# Nanobody mutations at a helical site on a pentatricopeptide repeat protein

The target is a pentatricopeptide repeat-containing protein from asterids, possibly a single domain: MDFKLRNFDSAPYTIWLIGLCQAGRSEEALKIFNILEECGINVSPPSCVMLIRNLCREQNLDQAMDIFLYTLEKGFMLMPRICNQLLKCLLCSQGKAKHALDLVNRMKSMGYDLDSCLHQTTKFLLRGHWNTREMENASPGQTL

The starting binder is a nanobody: EVQLVESGGGLVQAGGSLRLSCVASGIDLQFSRLAWYRQPPGNERDWVATIKYVSKRYADSVKGRFTVSRDNAKNTLYLQMNSLEPEDTATYYCWDESHNIWGQGTLVTVSS

Numbering is sequential along each chain. The site lies on target helices, where nonpolar Phe33, Met65, Ile67, Leu69 and Leu103 sit among acidic Glu37, Asp62, Asp66, Glu73 and Asp102. The nanobody initially engages it mainly through its CDR1 and CDR2 loops. All structures and binding effects are computed, not measured. Each trial mutates the best design so far, called the reference.

## Trial 1: D28R, Q30N

In CDR1, Asp28 hydrogen-bonds to target His99, and Gln30 to target Asp66 and the Asp62 backbone. The variant comes out behind in the prediction. No reliable pose emerges to explain why, although the shorter asparagine may not reach both partners.

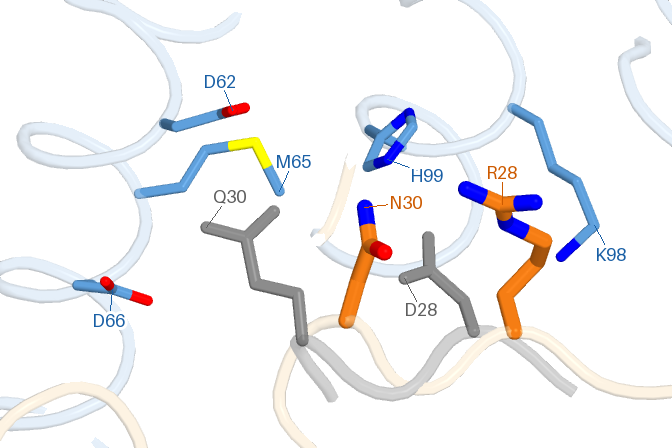
Q30N and D28R on the reference pose, with old side chains gray, new ones orange and target residues, including Asp66 and His99, blue. Throughout, dashed lines are the polar contacts of just the one model drawn; the text counts only contacts that most of the models share.

## Trial 2: Y53E, V54N, S55H

In CDR2, Tyr53 lies against target Asp66, Leu69 and Glu73, Val54 against target Phe33, Asp66 and Ile67, and Ser55 against target Glu37. These mutations are predicted to be very harmful. Placement becomes uncertain, plausibly because glutamate faces acids and asparagine faces nonpolar surface.

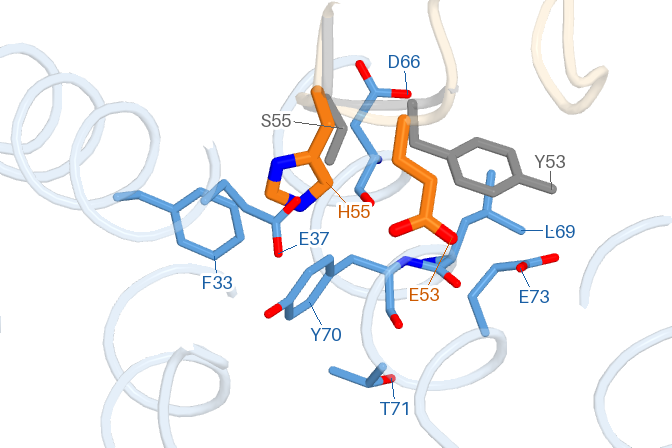
S55H and Y53E on the reference pose, near target Glu37, Asp66 and Glu73.

## Trial 3: D28T, F31L

Binder Asp28 sits near the like-charged target Asp102, while Phe31 covers a target patch including Met65, Leu69 and Leu103. This pair comes out ahead in the prediction and becomes the reference. Thr28 hydrogen-bonds to target Lys98 and Asp102, Leu31 retains the nonpolar contacts, and binder Arg33 gains a salt bridge to target Glu73. Relief of repulsion probably contributes, though neither mutation is tested alone.

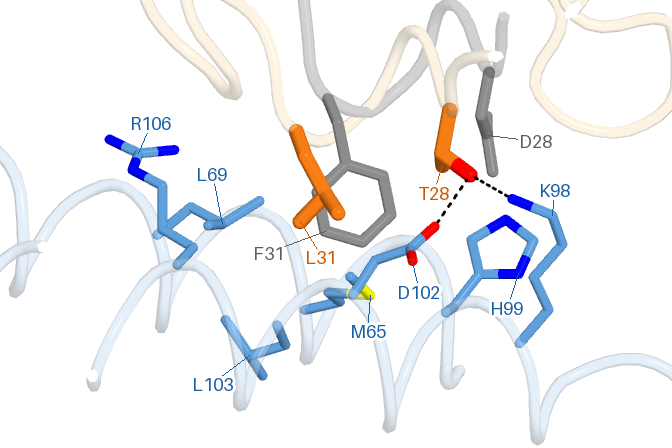
F31L and D28T beside target Met65, Lys98 and Asp102.

## Trial 4: T28I, Y53H

Binder Thr28 supplies those two hydrogen bonds, and Tyr53 another to target Arg106. The prediction puts the variant behind. Ile28 touches only target His99, while His53 loses target Glu73 and Arg106, so missing polar contacts may be responsible.

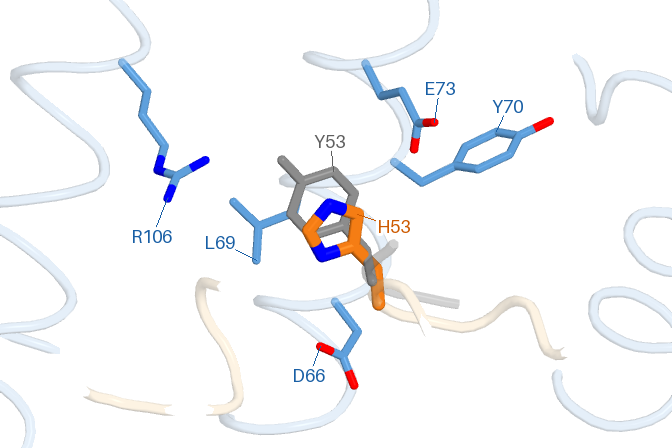
Y53H near target Asp66, Glu73 and Arg106.

## Trial 5: T28H, V54I, R57K

Besides the hydrogen-bonding Thr28, this trial alters Val54, now against target Phe33, Asp66 and Tyr70, and CDR2 Arg57, salt-bridged to target Glu37. The combination is predicted to be harmful. Ile54 reaches target Asn34 and Ile67, but the salt bridge and threonine's hydrogen bonds disappear, probably outweighing any packing gain.

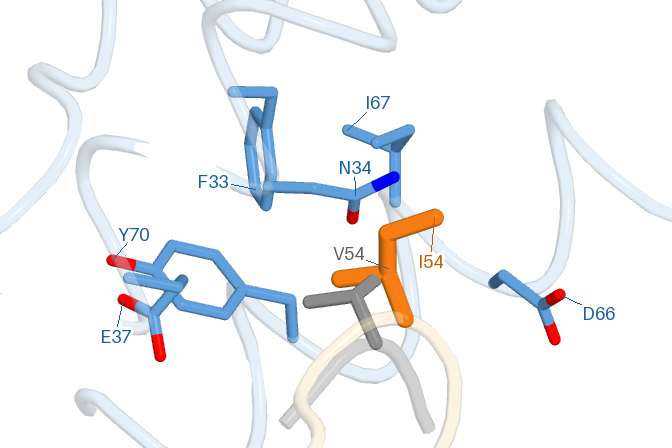
V54I among target Phe33, Asn34, Ile67 and Tyr70.

## Trial 6: T28Y, Q30M

Both original CDR1 residues form hydrogen bonds, Gln30 with target Asp62 and Asp66. Their replacement falls far behind in the prediction. No dependable pose results; bulkier side chains may fit these polar positions poorly.

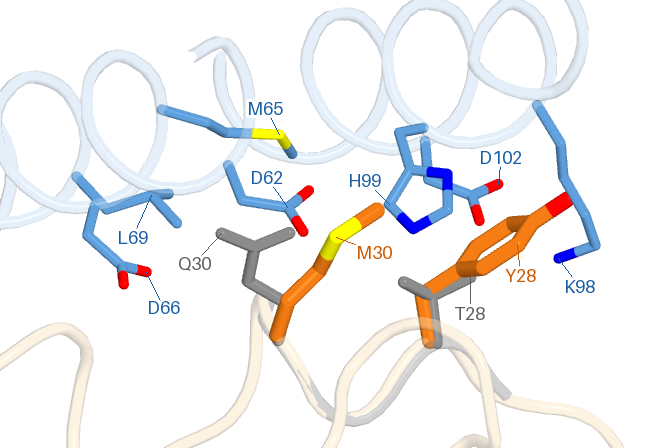
Q30M and T28Y on the reference pose, near target Asp66 and Asp102.

## Trial 7: R33L, S55N

Arg33 in CDR1 pairs with target Glu73, and Ser55 hydrogen-bonds to target Glu37. The predicted effect is harmful. Asn55 preserves the hydrogen bond, but Leu33 has no lasting contact and binder Arg57 loses its salt bridge, suggesting poorer charge complementarity.

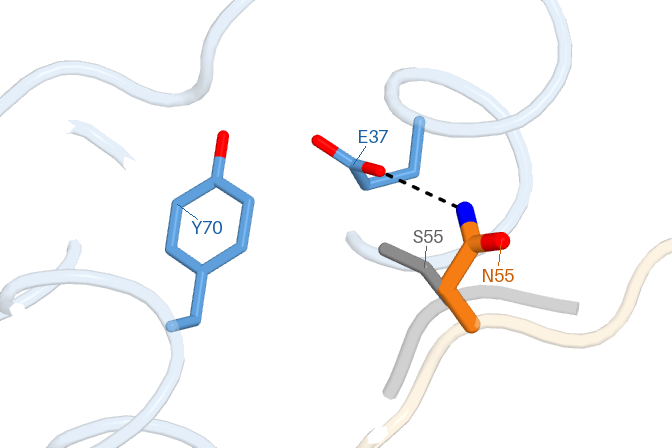
S55N beside target Glu37 and Tyr70.

## Trial 8: Y53F, K56R, S98T

Binder Tyr53 hydrogen-bonds to target Arg106, whereas Lys56 in CDR2 and Ser98 in CDR3 lack stable partners. Predicted to be helpful, all three mutations enter the reference. Phe53 still rests on target Asp66, Leu69 and Glu73, Arg56 stays unengaged, and Thr98 grazes target Arg106. The tyrosine hydroxyl appears dispensable, but the contacts do not explain the gain.

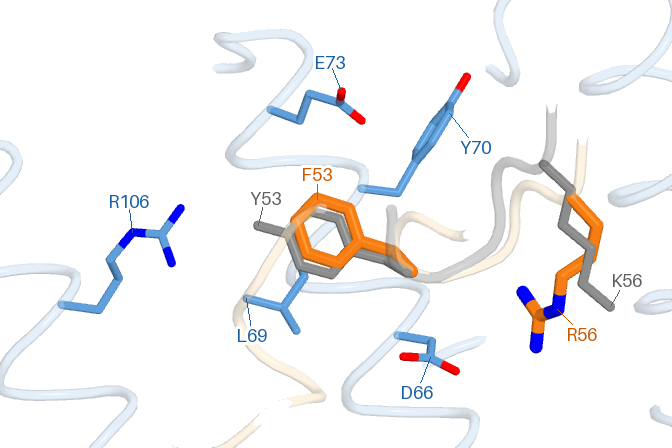
Y53F and K56R with target Leu69, Glu73 and Arg106.

## Trial 9: T28Y, F53S, T98M

This trial replaces the binder's hydrogen-bonding Thr28, its ring over target Leu69 and the marginal Thr98. The design comes out behind in the prediction. Ser53 makes several hydrogen bonds and Met98 meets target Arg106. These apparently cannot offset losing the ring, Thr28's bonds and the salt bridges from binder Arg33 and Lys52 to target Glu73.

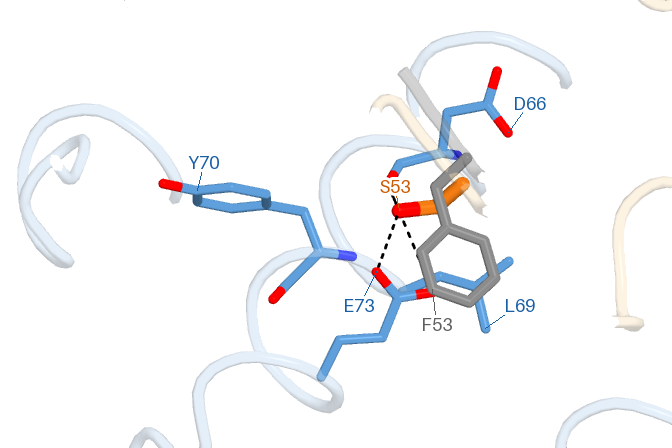
F53S among target Asp66, Tyr70 and Glu73.

## Trial 10: L31F, F53Y

Binder Leu31 and Phe53 both touch target Leu69. Restoring their starting residues is predicted to be harmful. Packing largely persists, but position 31 loses its backbone hydrogen bond to target Arg106, and binder Ser55 its bond to target Glu37, which may explain the setback.

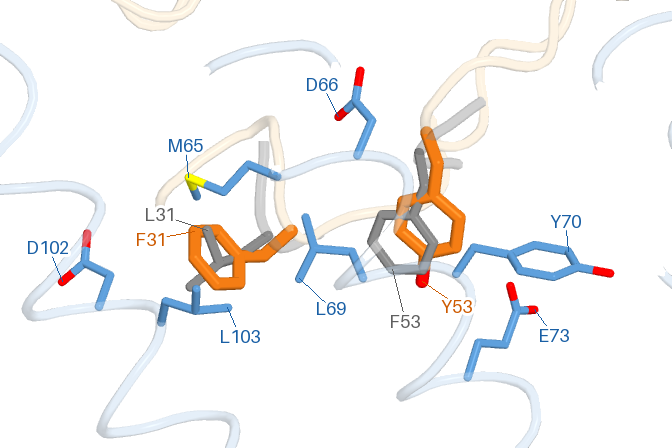
L31F and F53Y near target Met65, Leu69 and Tyr70.

## Trial 11: Q30E, S55A

Binder Gln30 and Ser55 hydrogen-bond to target Asp66 and Glu37, respectively. The prediction places this variant far behind. Its pose is unresolved, but glutamate would remove a hydrogen-bond donor and bring negative charge toward two target aspartates, while alanine lacks serine's hydroxyl.

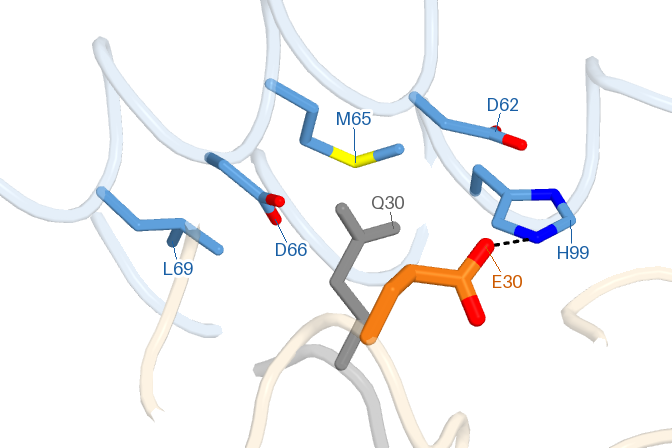
Q30E on the reference pose, near target Asp62 and Asp66.

## Trial 12: R33K, S55I

Binder Arg33 pairs with target Glu73, and Ser55 offers only its hydrogen bond to target Glu37. The variant moves ahead in the prediction and is the new reference. Lys33 maintains its salt bridge, although binder Lys52 loses one. Ile55 nestles against target Phe33, Asn34, Glu37 and Tyr70; this broader packing plausibly helps, but the two effects cannot be separated.

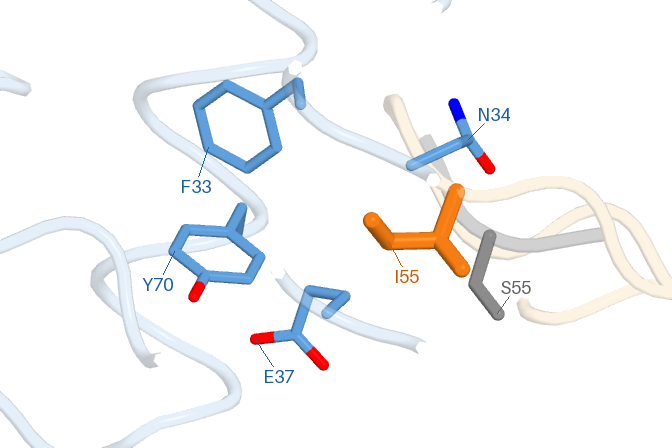
S55I among target Phe33, Asn34, Glu37 and Tyr70.

## Trial 13: T28K, F53R

Binder Thr28 bonds to target Lys98 and Asp102, and Phe53 covers target Leu69. Introducing two positive charges is predicted to be strongly harmful. The binder cannot be placed reliably. Despite the nearby acids, lysine may repel target Lys98, and arginine may substitute poorly for the ring.

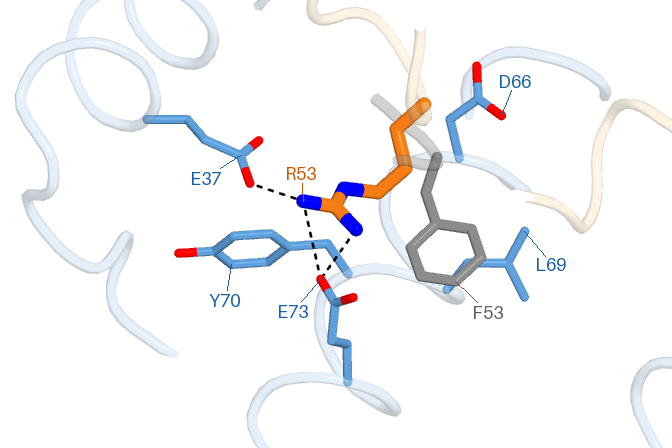
F53R on the reference pose, near target Asp66, Leu69 and Glu73.

## Trial 14: F53I, R57L

Binder Phe53 spans target Asp66, Leu69 and Glu73, while Arg57 hydrogen-bonds to the target Glu37 backbone. In the prediction, this pair lands far behind. Without a trustworthy pose the cause is uncertain, though isoleucine lacks a flat ring and leucine's side chain cannot donate that bond.

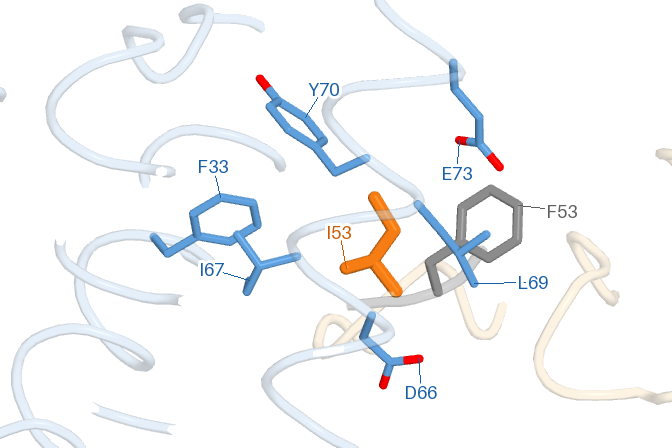
F53I on the reference pose, near target Leu69 and Tyr70.

## Trial 15: L31F, K33R

Binder Leu31 contacts target Met65, Leu69, Asp102 and Arg106, and Lys33 pairs with target Glu73. The double reversion is predicted to be very harmful. Phe31 loses target Arg106 and Arg33 disengages, although binder Lys52 regains its salt bridge. As in trial 10, the larger ring may displace CDR1.

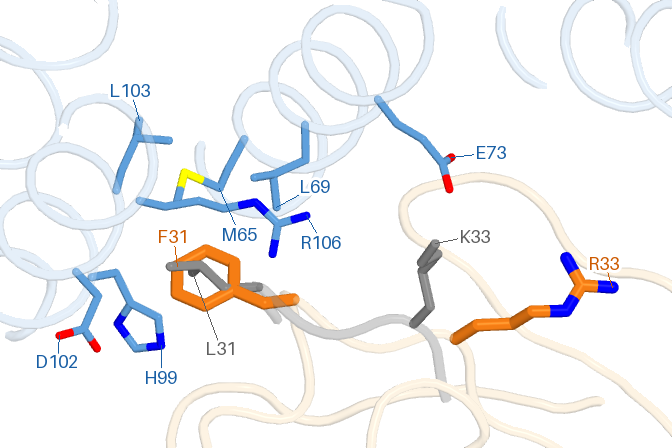
L31F and K33R near target Leu69, Glu73 and Arg106.

## What the predictions favor

The best design combines trials 3, 8 and 12 and comes out far ahead of the start in the prediction, with a confidently modelled interface: EVQLVESGGGLVQAGGSLRLSCVASGITLQLSKLAWYRQPPGNERDWVATIKFVIRRYADSVKGRFTVSRDNAKNTLYLQMNSLEPEDTATYYCWDETHNIWGQGTLVTVSS

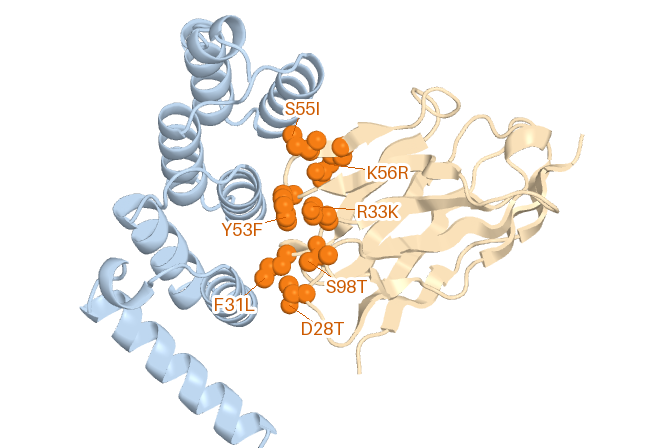
The final complex, with the target pale blue, the binder pale orange and mutated side chains as orange spheres.

Because mutations were tried in groups, individual preferences are inferences. In CDR1, the predictions favor a small, neutral hydrogen-bonding residue at 28, glutamine at 30 facing target Asp62 and Asp66, leucine at 31 and lysine at 33 opposite target Glu73. In CDR2, they favor phenylalanine at 53, branched nonpolar residues at 54 and 55 against target Phe33 and Tyr70, and arginine at 57. Framework Lys63, Arg70 and Asn72, never varied, engage target Glu38, Asp66 and Asp62, respectively.

The predictions disfavor acidic side chains facing target acids, bulky residues at 28, phenylalanine at 31 and loss of the benzene ring at 53. Added positive charge is not enough for this acidic site, which appears to want close nonpolar packing bordered by well-placed hydrogen bonds and salt bridges.